User: The target is a DUF6968 domain-containing protein from Alphaproteobacteria: MGTLCVERDIYCRRAGAWAKGNISVYQPFQDLKFDEKGDTWRCDISIEWQDFSCRKNHYGSNGYQALELALRLVPSLIAATDDFHKRNLALYSGDVILDSASLREFFHARLIGDV
The starting binder is a nanobody: QVQLVESGGGLVQSGDSLRLSCTASGRTVRLDLMGWYRQAPGKRRELVADIWISGIAKYADSVKGRFTISRDNTKDTVYLQMNSLKPEDTAVYYCNAISVDDVAGYWGKGTQVTVSS

The predicted pose of the binder on its target:
């Protein structure tokens, strides 16, 4: 997968027990074979817990933009999971269940001008 | 709210083709990523293909060269052209859409695809 840039824990509950999962975002790199209208930088994402795995990427016009867009994608990927909808996710073991409000708060998903 | 409605599933023979469609309706929202997942009995739901609003598409290795994903952004519709179908493609196919701005993912109810040998 390339070089890890940032990561954080996420916890998923199964049968009342919490286990640690991981959200990883990798260092952007220039992927010239995917030069779609100048968006040649790629940032990879991996999200994993127990029996769930999601690998996505985002392109951008430079490394900064690719990373920014990848980070903004993460909470939407989490929100799409069955475990999110079943209220089985938290940022800390045994803590407050992650929902739409806390997901946005912890991942800073709001856009400038989004009211 | 956003609703995803799939169509185009059915029973076909090995080697046949099918075209799936999925249209988003309800509240107007930008759908940054749309795609197809499938789930066979006793198996986990797996990504088949997805496509960004920009047109950039990705495929599972098992369907590369046989399936083609496309989208019509004016109709909020995603298509999956499935050629050279095999019995192992038998599954319920689910439409998915991701909105970055809404911090949300949406799922259709699924459409059955059955490929007999």
């Amino acid at each position: 997968m390339g070089t890890l840039c940032v990561e954080r824990d996420i916890y998923c509950r199964r049968a009342g027990a919490w286990a640690k999962g991981n959200i990883s975002v990798y260092q952007p790199f220039q992927d010239l074979k995917f030069d779609e209208k100048g968006d040649t930088w790629r940032c990879d994402i991996s999200i994993e817990w127990q029996d769930f795995s999601c690998r996505k990427n985002h392109y951008g016009s430079n490394g900064y933009q690719a990373l920014e867009l990848a980070l903004r994608l993460v909470p939407s990927l989490i929100a799409a999971t069955d475990d999110f909808h079943k209220r089985n996710l938290a940022l800390y073991s045994g803590d407050v269940i992650l929902d739409s409000a806390s997901l946005r708060e912890f991942f800073h998903a709001r856009l400038i001008g989004d009211v | 709210q956003v609703q995803l409605v799939e169509s185009g599933g059915g029973l076909v023979q090995s080697g046949d083709s099918l075209r799936l469609s999925c249209t988003a309706s309800g509240r107007t929202v930008r759908l940054d990523l749309m795609g197809w997942y499938r789930q066979a009995p006793g198996k986990r739901r797996e990504l088949v293909a997805d496509i960004w609003i920009s047109g950039i598409a990705k495929y599972a290795d098992s369907v590369k060269g046989r399936f083609t994903i496309s989208r019509d952004n004016t109709k909020d519709t995603v298509y999956l052209q499935m050629n050279s179908l095999k019995p192992e493609d038998t599954a319920v196919y689910y439409c998915n859409a991701i909105s970055v701005d809404d911090v949300a993912g949406y799922w259709g109810k699924g459409t059955q695809v059955t490929v007999s040998s």
Where do they meet?

Model: The site spans a target strand, K56 to Y59, and a helical surface that includes R72, L73, S76, A80 and R104. The binder's CDR2 faces the strand and its CDR3 lies against the helices. Numbering runs sequentially along each chain, without an antibody scheme. All structures and binding effects here are computed, and none is measured. Each candidate is compared with the parent, the best design so far.

User: Is binding lost with D101L and V103Y?

Model: Yes, predicted binding declines sharply, and the candidate has no reliable pose. In CDR3, the binder's D101 has no consistent contact, while its V103 nestles against target P75, L103 and R104. Tyrosine may be too large there, though the leucine could also contribute.

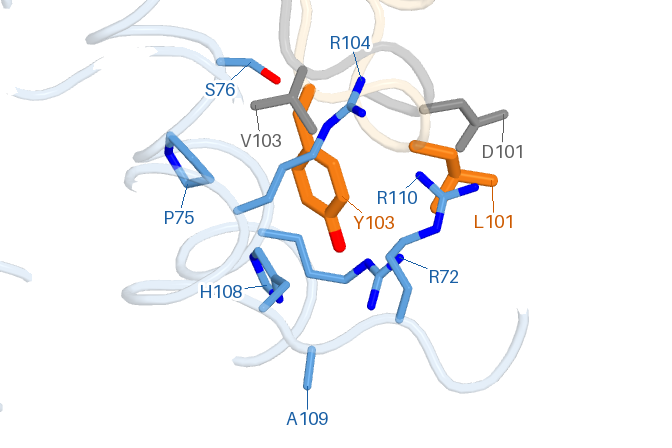
V103Y and D101L near target P75, R104 and H108, with old side chains gray, new ones orange and target residues blue. Here and below, any dashes link polar atoms that lie close in one sampled model; the text counts only contacts that most of the models share.

User: What do D50I, D101I and A104G do to the strength of the complex?

Model: They weaken it greatly in the prediction, leaving the placement uncertain. The binder's D50, in CDR2, forms a salt bridge with target K56 that isoleucine cannot make. That is a plausible cause, but binder position 101 changes too, and glycine may loosen CDR3 where A104 grazes target S76 and A79.

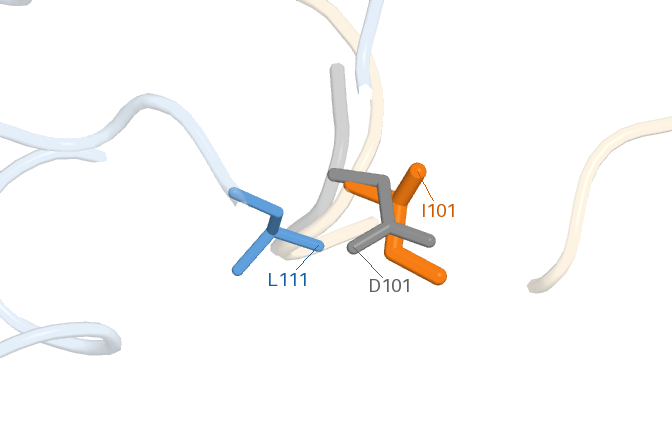
D101I near target L111, overlaid on the parent's pose.

User: How would you characterise the impact of W52A and K58F on the bound state?

Model: It is predicted to be heavily destabilised, with no dependable pose. In CDR2, the binder's W52 rests on target H58 and L73, a surface alanine is too small to cover. Phenylalanine removes the binder's K58 charge from beside target R42, but any benefit is hidden in this pair.

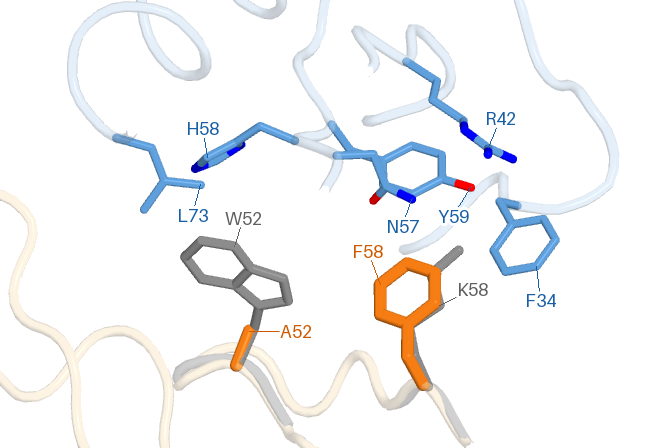
K58F and W52A near target R42, H58 and L73, overlaid on the parent's pose.

User: Do I56V and I98A improve complementarity with the target?

Model: No, modelled binding worsens greatly, and no clear pose emerges. The binder's I56 in CDR2 leans on target E36, and its I98 in CDR3 on target S76. Both substitutions shorten a contacting side chain, so lost packing is a reasonable inference, at either position or both.

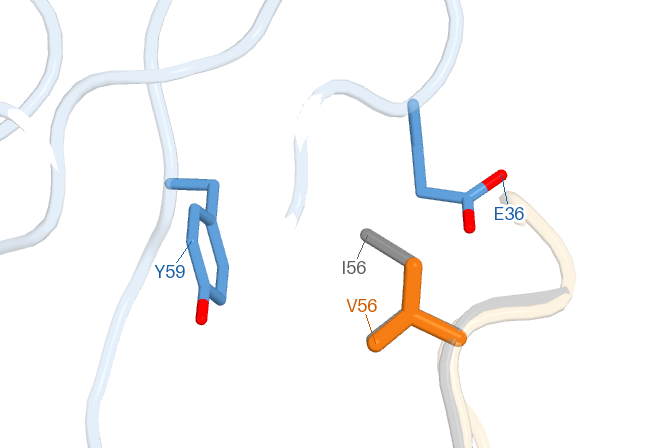
I56V near target E36 and Y59, overlaid on the parent's pose.

User: What is the expected affinity change for V100F, D102Y and G105K?

Model: A large predicted decrease, without a trustworthy pose. The binder's V100 sits against target R72, its D102 has a backbone hydrogen bond to target R104, and its G105 skims target S76, A79, A80 and H85. Enlarging all these CDR3 residues may crowd the helices.

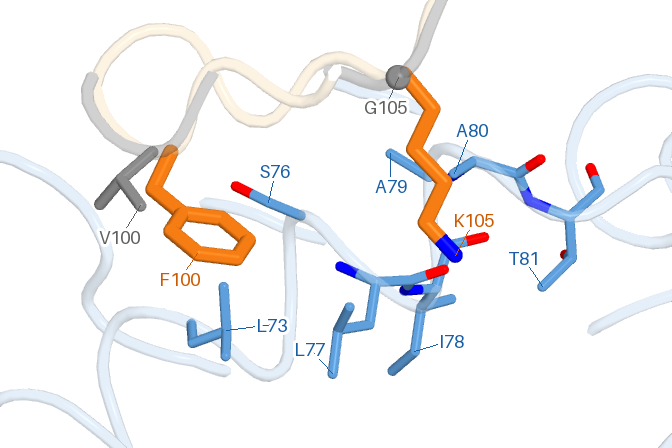
V100F and G105K near target L73, S76 and A80, overlaid on the parent's pose.

User: With K58L, does the binder become less sticky toward the target?

Model: Yes, it is predicted to be far less sticky, and its placement becomes unreliable. Leucine removes the positive charge near target R42, so relieving that repulsion seems insufficient. A purely hydrophobic side chain may suit these partly polar surroundings poorly.

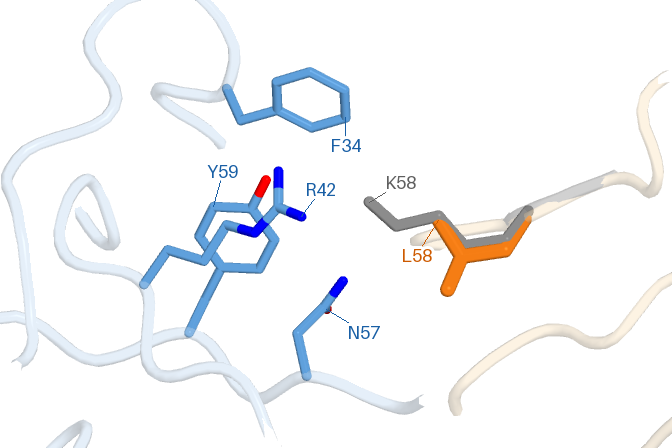
K58L near target R42 and N57, overlaid on the parent's pose.

User: Is binding lost with K58Q?

Model: No, predicted binding improves, and this candidate becomes the parent. Glutamine also removes the charge near target R42, but its amide hydrogen-bonds to target N57, which may explain the contrast with leucine. Elsewhere, the binder's I56 gains contact with target Y59 and its V103 gains a backbone hydrogen bond to target S100, while its D102 loses the one to target R104.

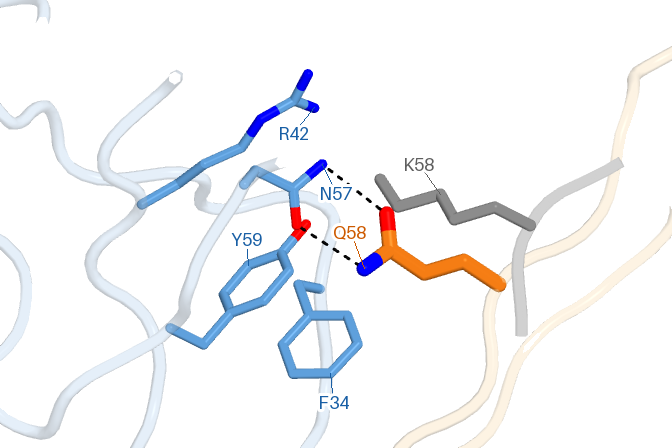
K58Q near target R42, N57 and Y59.

User: What does I98H do to the strength of the complex?

Model: It weakens the modelled complex severely, leaving no convincing pose. The binder's I98 lies against target S76 on the helix. Histidine's flat, polar ring probably cannot reproduce the fit of a branched hydrocarbon.

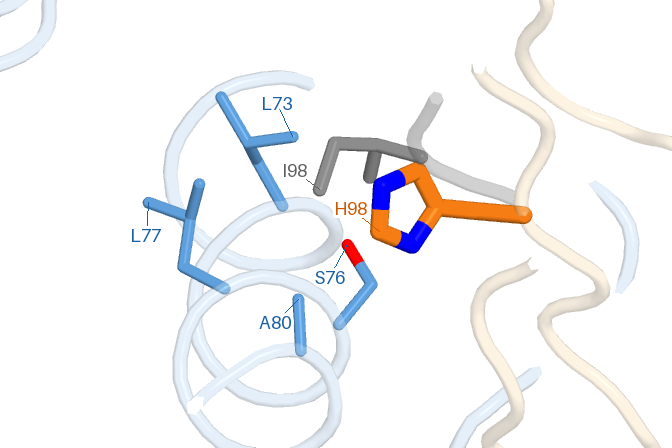
I98H near target L73, S76, L77 and A80.

User: How would you characterise the impact of V100E on the bound state?

Model: It is strongly destabilised in the prediction, and the pose is uncertain. The binder's V100 touches target R72, so an acid might seem a natural partner. The outcome suggests that this spot favors nonpolar packing, perhaps because a carboxylate would shed water without forming a good salt bridge.

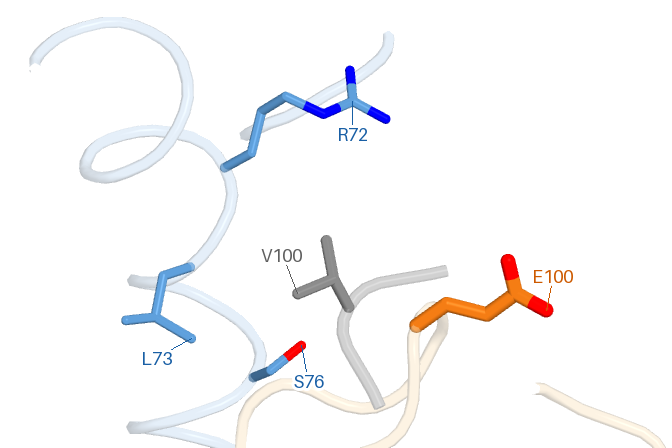
V100E near target R72, L73 and S76, overlaid on the parent's pose.

User: Does I98T improve complementarity with the target?

Model: No, computed binding is much worse, with no settled placement. Threonine keeps isoleucine's branching but is shorter and carries a hydroxyl. Together with histidine, this suggests that the contact at target S76 needs hydrophobic bulk, even though serine is polar.

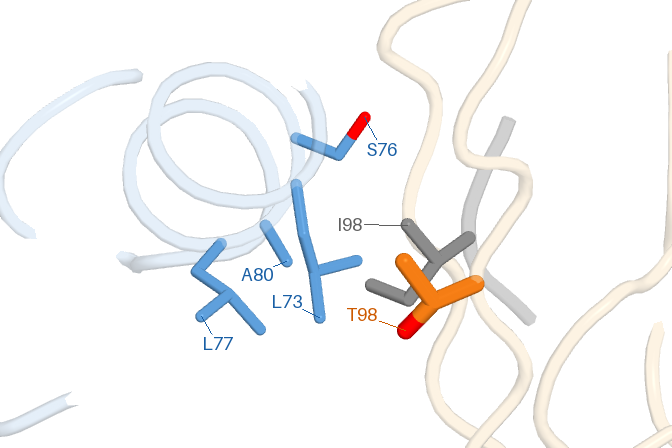
I98T near target S76, L77 and A80.

User: What is the expected affinity change for W52Q and G105F?

Model: A steep predicted decrease, and no reliable pose. Glutamine takes away the binder's aromatic surface against target H58 and L73. Phenylalanine adds a ring where the binder's glycine passes close to target A79 and A80. Lost packing or crowding could each account for it.

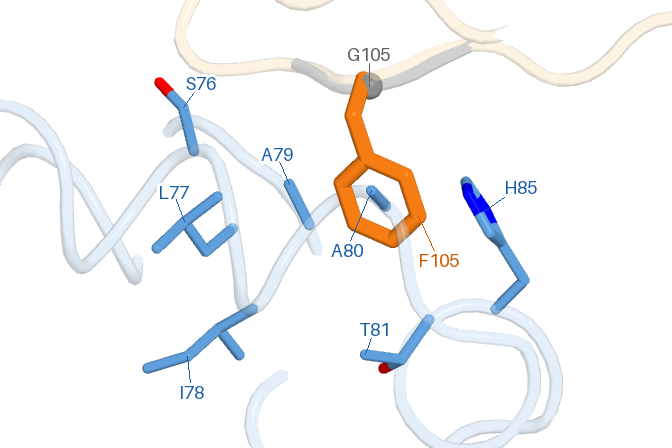
G105F near target S76, A79, A80 and H85, overlaid on the parent's pose.

User: With Q58T and V103Y, does the binder become less sticky?

Model: Yes, much less sticky according to the model, which cannot place it with confidence. Threonine may be too short to keep the hydrogen bond from the binder's Q58 to target N57. Tyrosine again replaces the compact valine against target P75, L103 and R104, though it is never tried alone.

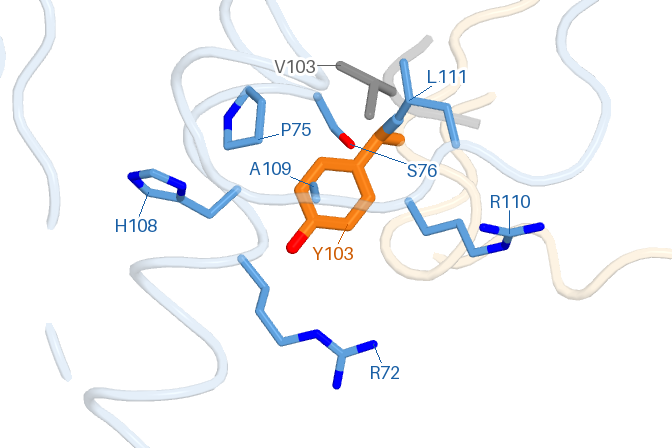
V103Y near target R72, P75 and H108.

User: Is binding lost with D50K, S99T and A104Q?

Model: Yes, predicted binding falls steeply, and no clear pose remains. D50K puts a positive charge opposite target K56, where the salt bridge was, making repulsion a likely contributor. The other substitutions add bulk near target S76, which the binder's S99 holds through a backbone hydrogen bond and its A104 brushes.

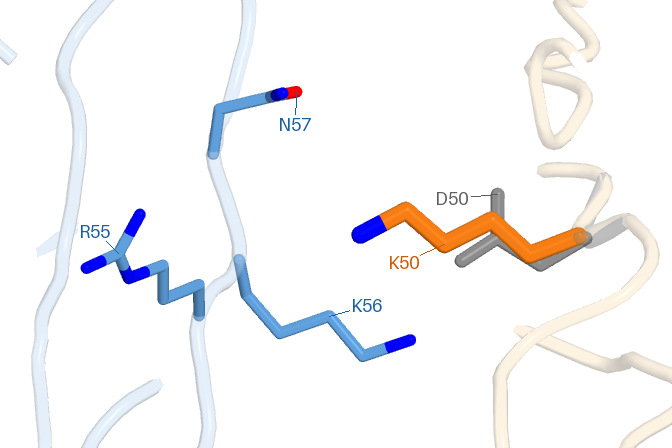
D50K near target R55, K56 and N57, overlaid on the parent's pose.

User: What do W52F and A57P do to the strength of the complex?

Model: They strengthen it in the prediction, and this candidate becomes the parent. The binder's F52 keeps tryptophan's contact with target H58 and trades target L73 for Y59. Its P57 grazes target F34, where alanine had no consistent partner. A smaller ring may fit the strand better, or proline may stiffen CDR2, and their shares cannot be separated.

The binder's V100 also gains target L73, and its D102 recovers the backbone hydrogen bond to target R104. Its I56 loses target E36, and its V103 loses the bond to target S100.

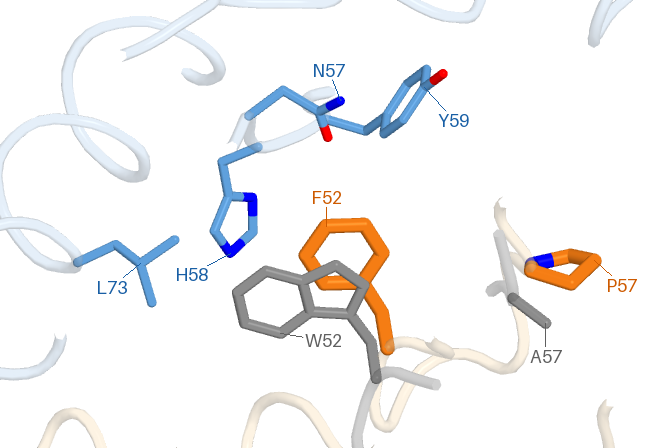
W52F and A57P near target N57, H58, Y59 and L73.

User: How would you characterise the impact of D101I on the bound state?

Model: It is predicted to be essentially unaltered, so the parent stays. Here the binder's D101 has a backbone hydrogen bond to target R104 and touches target I112. Isoleucine keeps the bond, which needs no particular side chain, and loses the other contact. This tolerance points toward D50I or A104G in the earlier candidate containing D101I, although that parent differed.

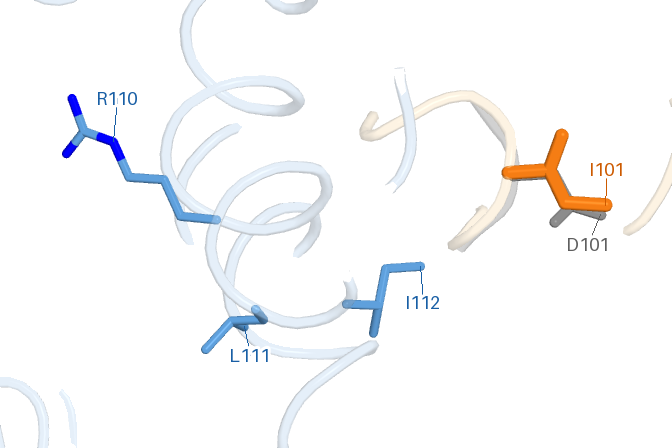
D101I near target R110, L111 and I112.

User: Do S54T, V100I and D101E improve complementarity with the target?

Model: Yes, predicted binding improves, and these substitutions are kept. In CDR2, the binder's T54 lightly touches target K37 and D39, where serine had no lasting contact. Its I100 keeps valine's contacts with target R72 and L73, perhaps filling the space better. Its E101 gives up aspartate's contacts with target R104 and I112. These contacts do not clearly explain the gain, and no substitution can take sole credit.

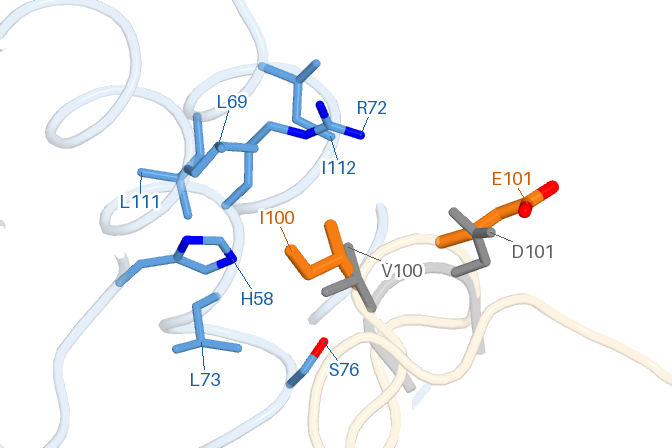
V100I and D101E near target R72, L73 and I112.

User: Which design is best overall?

Model: The one carrying W52F, S54T, A57P, K58Q, V100I and D101E, which has a confidently modelled interface and is predicted to bind far better than the start.
Its sequence is: QVQLVESGGGLVQSGDSLRLSCTASGRTVRLDLMGWYRQAPGKRRELVADIFITGIPQYADSVKGRFTISRDNTKDTVYLQMNSLKPEDTAVYYCNAISIEDVAGYWGKGTQVTVSS

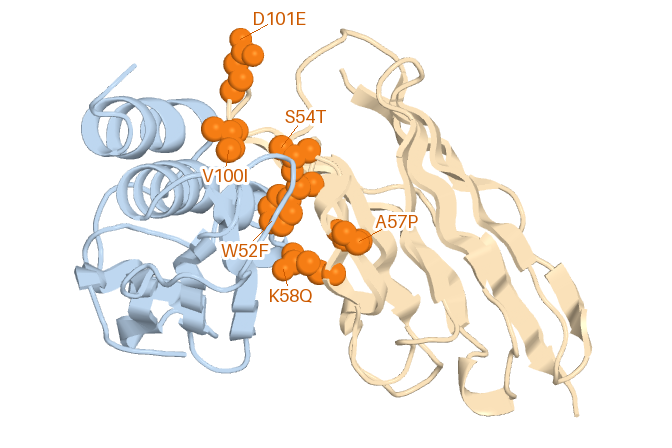
The final complex, with the target pale blue, the binder pale orange and side chains that differ from the start as orange spheres.

User: What does this target want from a binder?

Model: Along the strand, the predictions favor an acid at binder position 50 to pair with target K56, which the binder's L33 and Y37 also contact. They favor an aromatic ring at binder 52 against target H58 and Y59, with I56 alongside, and glutamine at binder 58 to hydrogen-bond with target N57.

Against the helices, they favor branched hydrophobic side chains: the binder's I98 on target S76 and L77, its I100 on target R72 and L73, and its V103 on target P75, L103, R104 and H108. Hydrogen bonds involving the backbone link the binder's S99 and A104 to target S76, its D102 to target R104, and its framework W107 to target A80. Binder position 101 appears tolerant.

The clearest things to avoid in the binder, each predicted to be harmful on its own, are leucine at 58, histidine or threonine at 98, and glutamate at 100. Losing the acid at 50 or the ring at 52, or adding bulk at 103 to 105, also looks unfavorable, though that evidence comes only from combined substitutions.